Mutational analysis of an antibody Fv designed against a Gilliamella apicola RHS repeat protein

The starting design was an antibody Fv modelled against the strands and adjoining loops of an RHS repeat protein from Gilliamella apicola, possibly a single domain of it. Every structure and binding outcome described here was computed rather than measured. Residues are numbered sequentially along each chain, not by an antibody scheme.

Target sequence: MTDKLERPLSNGYHYDYDGFGRLIKRQRPAENITQWFSYNHEHQLIEARVESLQHRSITRYQYDALGRRINKTTEHYDKYSQRYSTTGTDFSWQGMRLSGEANAQQHILVLLMT

Starting design: VH: QVQLVQSGAEVKKPGASVKVSCKASGYTFERSQISWVRQAPGQGIEWMGWIVILFDWTNYAQKVQGRVTMTTDRSTSTAYMDLRSLRSDDTAVYYCARGLGYETDDPDDPDNRAVWGQGTTVTVSS VL: DVVMTQSPLSLPVTLGQPASISCRSSQSVVNSDGITFLNWFQQRPGQSPRRLIYKASERDSGVPDRFSGSGSGTDFTLKISRVEAEDVGFYYCMQNFQDPYTFGGGTKVEIK

Heavy-chain CDR-H2 lay against the target's strands, with Val52, Leu54, Phe55 and Trp57 covering a surface that included Arg56, Ile58, Tyr77 and Tyr84, while Trp50 rested on target Lys79. Salt bridges joined heavy-chain Arg31 to target Glu75, heavy-chain Glu103 and Asp105 to target Arg83, and light-chain Asp99 to target Lys79. Light-chain Tyr101 hydrogen-bonded to target Gln82. Each step mutated the best design so far, called the template, and was compared with it.

Step 1 combined heavy-chain E30R, where the glutamate grazed target Tyr84, with light-chain D99E, where the aspartate paired with target Lys79. Predicted binding was improved, and the variant became the template. Heavy-chain Arg30 formed a salt bridge with target Glu75, and light-chain Glu99 kept the one with Lys79. Heavy-chain Gly101 gained a backbone hydrogen bond to target Tyr77, and light-chain Asn31 and Ser32 reached target Tyr80. Replacing an acid with a base near Glu75 plausibly helped, although the mutations were not separated.

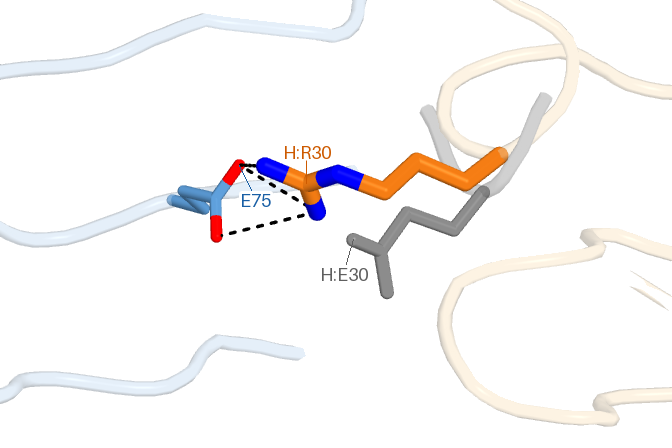
Heavy-chain E30R beside target Glu75, with the old side chain gray, the new one orange and target residues blue. These views use one predicted model apiece and draw its polar contacts as dashes; the description keeps to bonds found in a majority of the models.

Step 2 introduced heavy-chain L54P and light-chain N31F and N96Y. Leu54 had lain against target Ile58 and Glu75, Asn31 against Tyr80, and Asn96 had hydrogen-bonded to Gln82. The result was a large predicted loss. No reliable binding arrangement emerged; proline may have distorted CDR-H2, or the aromatic rings may have fitted poorly where small amides had been.

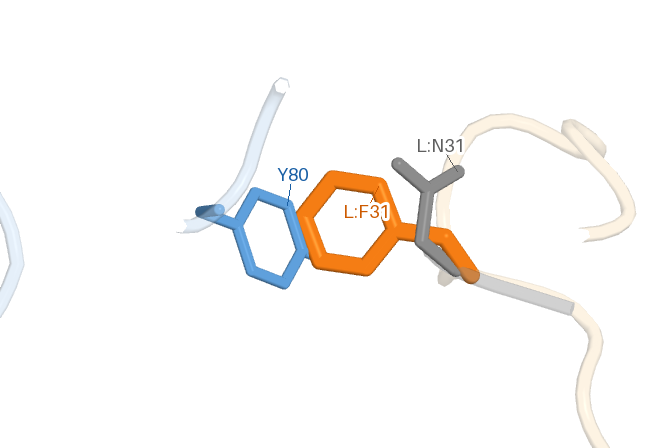
Light-chain N31F near target Tyr80, overlaid on the template pose.

In step 3, heavy-chain R31S and D105E accompanied light-chain N96Y. Arg31 had rested on target Tyr84, Asp105 had brushed Arg83, and Asn96 was bonded to Gln82. This variant was expected to be a much weaker binder, and its placement was uncertain. Suspicion fell on N96Y, shared with step 2, though serine at heavy-chain 31 would also cover less of Tyr84.

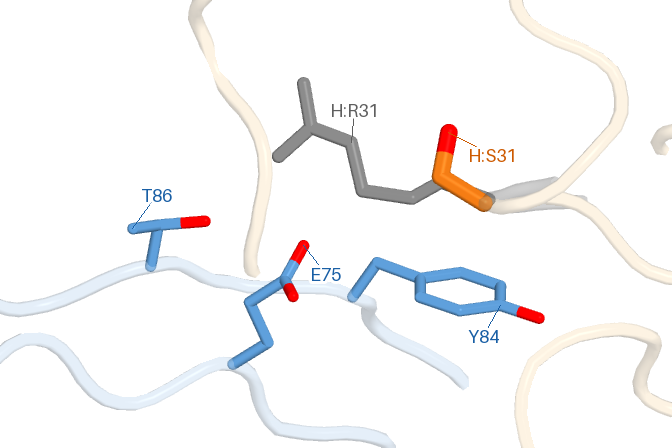
Heavy-chain R31S with target Glu75, Tyr84 and Thr86, overlaid on the template pose.

Step 4 made light-chain N31R and D33T in CDR-L1, where Asn31 touched target Tyr80 and Asp33 had no persistent partner. The pair was predicted to weaken binding greatly. The complex could not be modelled with confidence, but the added positive charge may have suited the neighborhood of target Lys79 poorly.

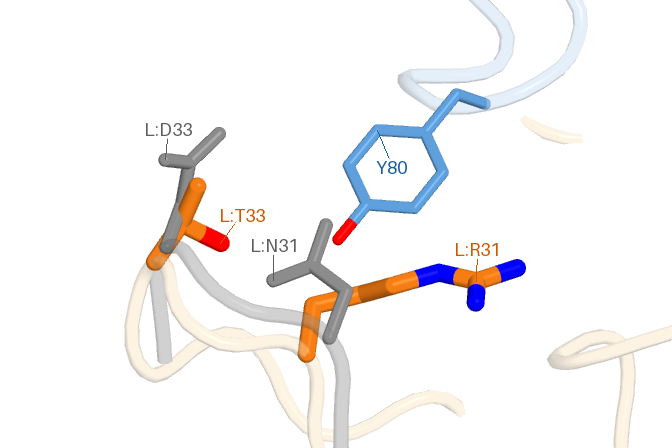
Light-chain N31R and D33T near target Tyr80, overlaid on the template pose.

Step 5 brought together heavy-chain F55H and L100G and light-chain F37V. Phe55 had spanned target Arg56, Ser57, Ile58 and Tyr77; Leu100 had skimmed Gln82, and Phe37 had leaned on it. The variant was far inferior by the score, with no dependable pose. Each mutation removed hydrophobic surface, which probably loosened the fit.

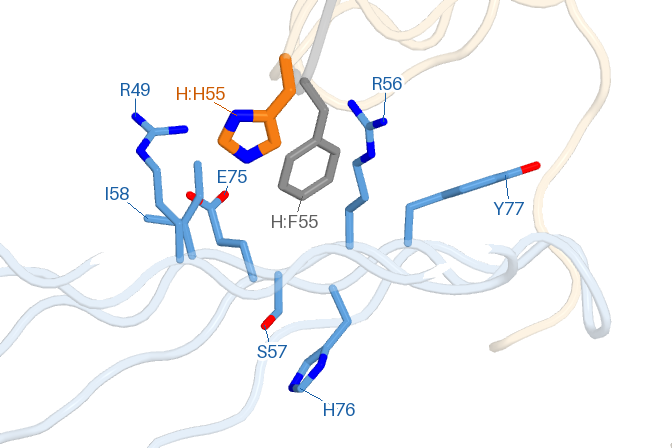
Heavy-chain F55H with target Arg56, Ile58 and Tyr77, overlaid on the template pose.

Step 6 tested heavy-chain V52I, W57D and Y102F. Val52 had contacted target Tyr77, Trp57 had covered Arg56, Tyr77 and Lys79, and Tyr102 had lightly touched Gln82. Predicted binding was reduced. Ile52 stayed on Tyr77, Phe102 met Tyr77 and Tyr84, and Asp57 formed a salt bridge with Arg56. However, heavy-chain Trp50 lost target Lys79, and light-chain Lys55 approached the like charge of target Arg83. The new ion pair apparently could not replace the broad tryptophan ring.

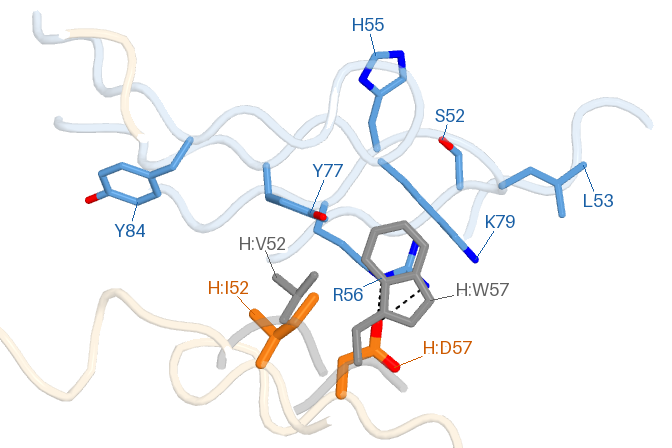
Heavy-chain W57D and V52I with target Arg56, Tyr77, Lys79 and Tyr84.

Heavy-chain R30N and E103Q formed step 7. Arg30 had paired with target Glu75, and the backbone of Glu103 had bonded to that of Gln82. A large predicted loss followed, and the pose was unresolved. Both mutations neutralized a charge, so weaker attraction to target Glu75 and Arg83 was a plausible cause.

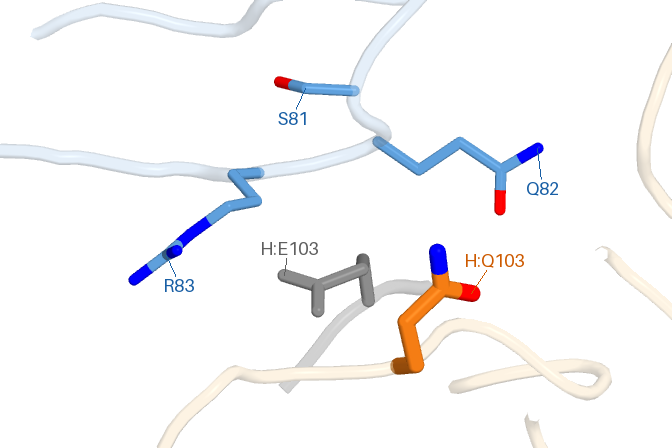
Heavy-chain E103Q with target Ser81, Gln82 and Arg83, overlaid on the template pose.

Step 8 paired heavy-chain V52I, at a contact with target Tyr77, with heavy-chain D109S, which lacked any steady contact. The variant was superior by the score and replaced the template. Ile52 touched both Tyr77 and Tyr84, Ser109 remained unengaged, and heavy-chain Gly101 lost its bond to Tyr77. The extra carbon may have filled space between the target tyrosines, though an indirect effect of D109S remained possible.

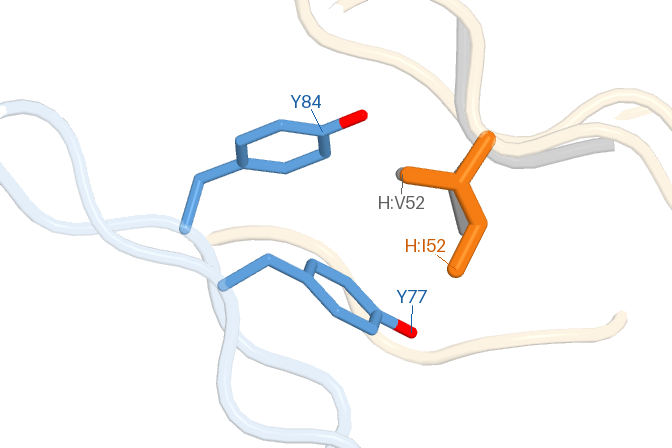
Heavy-chain V52I with target Tyr77 and Tyr84.

Step 9 comprised heavy-chain R31K, L54V and Y102M. Arg31 had engaged target Glu75 and Tyr84, Leu54 had touched Ile58, Glu75 and Tyr84, and Tyr102 had made a backbone hydrogen bond to Gln82. Together they gave a predicted gain and were carried forward. Lys31 and Val54 retained only Tyr84, while Met102 lay against Tyr77 and Tyr84. Heavy-chain Gly101 recovered its bond to Tyr77, and heavy-chain Glu103 regained its salt bridge with Arg83. Flexible, nonpolar methionine may have helped CDR-H3 settle against the tyrosines, but its contribution was not isolated.

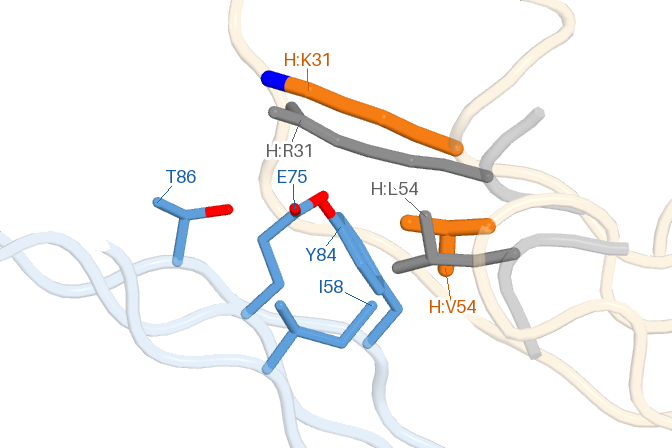
Heavy-chain L54V and R31K with target Ile58, Glu75, Tyr84 and Thr86.

Step 10 applied heavy-chain F55L, W57P and D105Q. Phe55 and Trp57 had jointly covered target His55 through Ile58, His76, Tyr77 and Lys79, while Asp105 had skirted Arg83, Tyr84 and Ser85. Predicted binding was sharply reduced, leaving no trustworthy model. Removing both rings probably stripped away much of the packing surface.

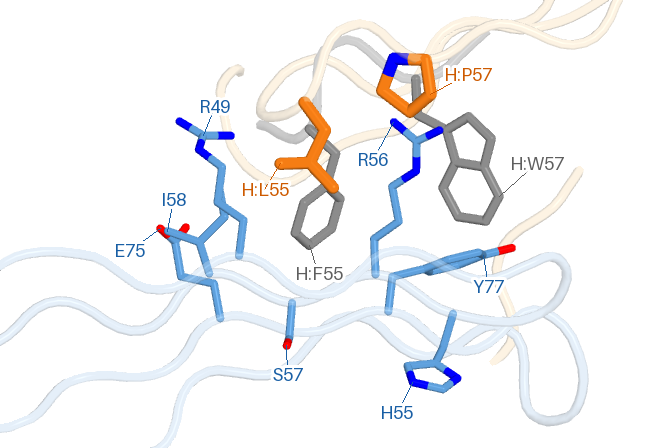
Heavy-chain F55L and W57P with target Arg56, Ile58 and Tyr77, overlaid on the template pose.

In step 11, heavy-chain F55L was joined by heavy-chain D56N and light-chain N31S. Phe55 had occupied the same strand surface, Asp56 had grazed target Arg56, and Asn31 had hydrogen-bonded to the backbone of Tyr80. The design was expected to be a far weaker binder, and its orientation was doubtful. Leucine may have been too small for the patch, or serine too short to reach Tyr80.

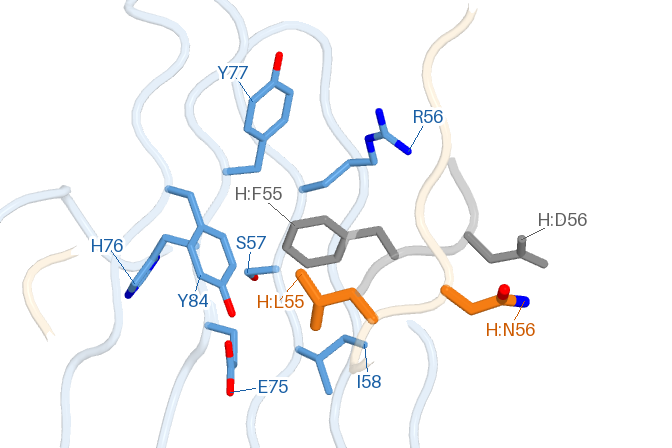
Heavy-chain F55L and D56N with target Arg56, Ile58, Tyr77 and Tyr84.

Step 12 made heavy-chain I52V and G101N. Both original residues had engaged target Tyr77, Ile52 through packing and Gly101 through a backbone hydrogen bond. These mutations were predicted to weaken binding substantially. The Fv shifted: Val52 kept Tyr77, but Asn101 only brushed Gln82, and light-chain Asn31 lost its bond to Tyr80. Since earlier templates had accommodated Val52, adding a side chain at 101 was the likelier cause.

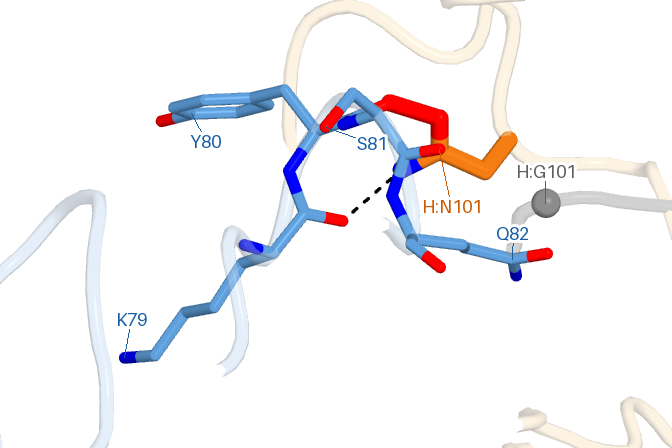
Heavy-chain G101N with target Lys79, Tyr80, Ser81 and Gln82.

Step 13 combined heavy-chain T104H, where threonine rested on target Tyr84, with light-chain N96D, where asparagine bonded to target Gln82. The outcome was a large predicted loss, without a well-defined complex. Aspartate lacks the amide's hydrogen-bond donor, and histidine may have crowded Tyr84; either could have been responsible.

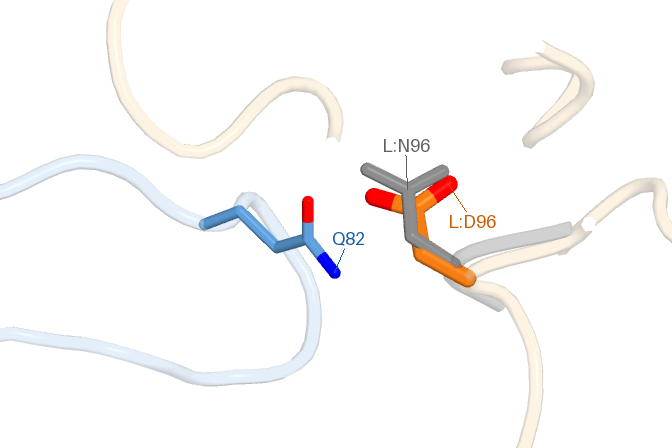
Light-chain N96D beside target Gln82, overlaid on the template pose.

Step 14 introduced heavy-chain F55W and light-chain F37L. The first phenylalanine had spanned target Arg56 through Ile58, His76 and Tyr77, and the second had touched Gln82. Predicted binding was essentially unchanged, so the template was retained. Trp55 kept those contacts and added Glu75 and Tyr84, Leu37 stayed on Gln82, and heavy-chain Val54 lost Tyr84. The larger ring seemed to take over its neighbor's contact more than add to the interface.

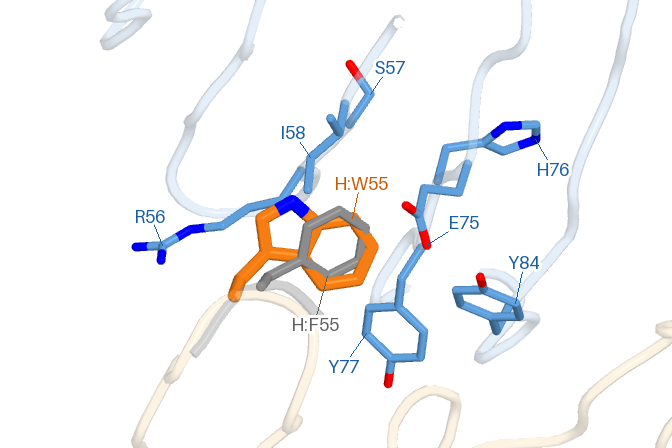
Heavy-chain F55W with target Arg56, Ile58, Glu75, Tyr77 and Tyr84.

Heavy-chain R30N, M102R and D105Y made up step 15. Arg30 had paired with target Glu75 while lying near Arg60, Met102 had contacted Tyr77 and Tyr84, and Asp105 had grazed Arg83 through Ser85. By the score the variant was markedly inferior, and it could not be placed reliably. Losing the Glu75 partner, or making CDR-H3 more positive near Arg83, might explain this.

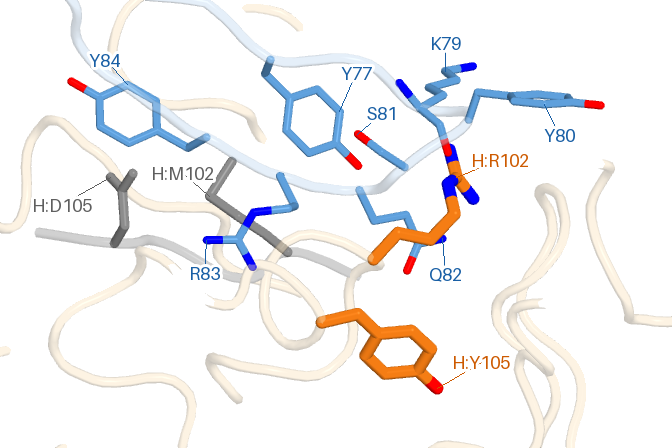
Heavy-chain M102R and D105Y with target Tyr77, Arg83 and Tyr84, overlaid on the template pose.

Step 16 tested heavy-chain Q33I and F55Y. Gln33 had been in marginal contact with target Tyr77, and Phe55 had covered the strands around Ile58 and Tyr77. Predicted binding was greatly reduced, and no convincing pose was found. Because tryptophan had been tolerated at 55, size alone was an unlikely cause; a buried hydroxyl or the change at 33 may have been at fault.

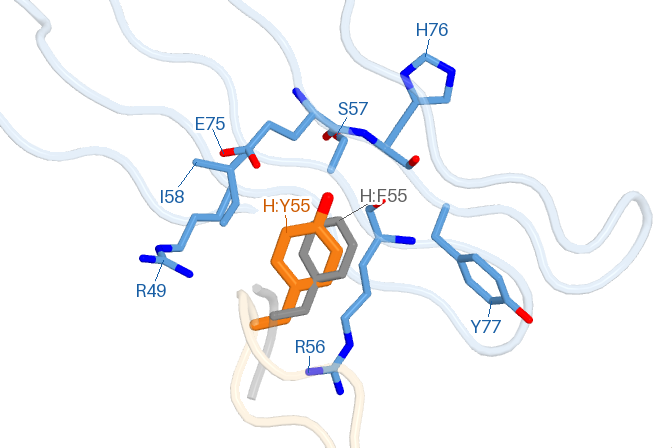
Heavy-chain F55Y with target Arg56, Ile58 and Tyr77, overlaid on the template pose.

Step 17 paired heavy-chain T104D with light-chain N96M, replacing the threonine on target Tyr84 and the asparagine bonded to target Gln82. The variant was expected to be a much weaker binder. In its shifted pose, Asp104 had no lasting contact and Met96 lay against Tyr80. Heavy-chain Gln33 gained target Tyr77 and Gln82, and heavy-chain Phe55 reached Glu75. However, heavy-chain Arg30 left Glu75 and Arg60, and heavy-chain Lys31 left Tyr84. Removing the Gln82 and Tyr84 anchors probably let the Fv slide.

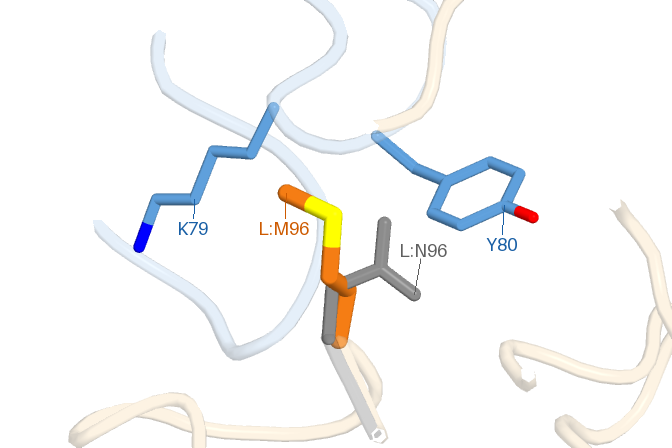
Light-chain N96M with target Lys79 and Tyr80, the template being overlaid on the variant's pose.

The best design was that of step 9, carrying heavy-chain E30R, R31K, V52I, L54V, Y102M and D109S and light-chain D99E. It showed a large predicted gain over the start, and its interface was modelled with confidence.

Final design: VH: QVQLVQSGAEVKKPGASVKVSCKASGYTFRKSQISWVRQAPGQGIEWMGWIIIVFDWTNYAQKVQGRVTMTTDRSTSTAYMDLRSLRSDDTAVYYCARGLGMETDDPDSPDNRAVWGQGTTVTVSS VL: DVVMTQSPLSLPVTLGQPASISCRSSQSVVNSDGITFLNWFQQRPGQSPRRLIYKASERDSGVPDRFSGSGSGTDFTLKISRVEAEDVGFYYCMQNFQEPYTFGGGTKVEIK

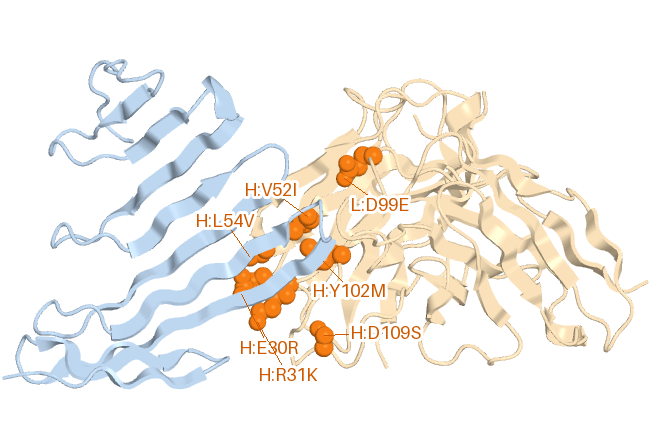
The final complex, with the target pale blue, the Fv pale orange and side chains differing from the start as orange spheres.

Overall, the predictions favored nonpolar cover of target Tyr77, Tyr84 and the neighboring strand, supplied by heavy-chain Ile52, Val54, Met102, Thr104, Trp57 and phenylalanine or tryptophan at 55. Heavy-chain Lys31 also covered Tyr84, and Trp50 covered Lys79. Around this patch they favored complementary charges: heavy-chain Arg30 for target Glu75, heavy-chain Glu103 for Arg83, and light-chain Glu99 for Lys79. Glycine suited heavy-chain 101, whose backbone bonded to Tyr77, and asparagine suited light-chain 31 and 96, which bonded to target Tyr80 and Gln82.

The predictions argued against removing the CDR-H2 aromatic rings, placing proline in that loop or tyrosine at 55, neutralizing the paired charges, and replacing Gly101, Thor104 or either light-chain asparagine. Because every step changed more than one residue, these preferences remained inferences, best supported where several variants agreed, as at heavy-chain 55 and light-chain 31 and 96.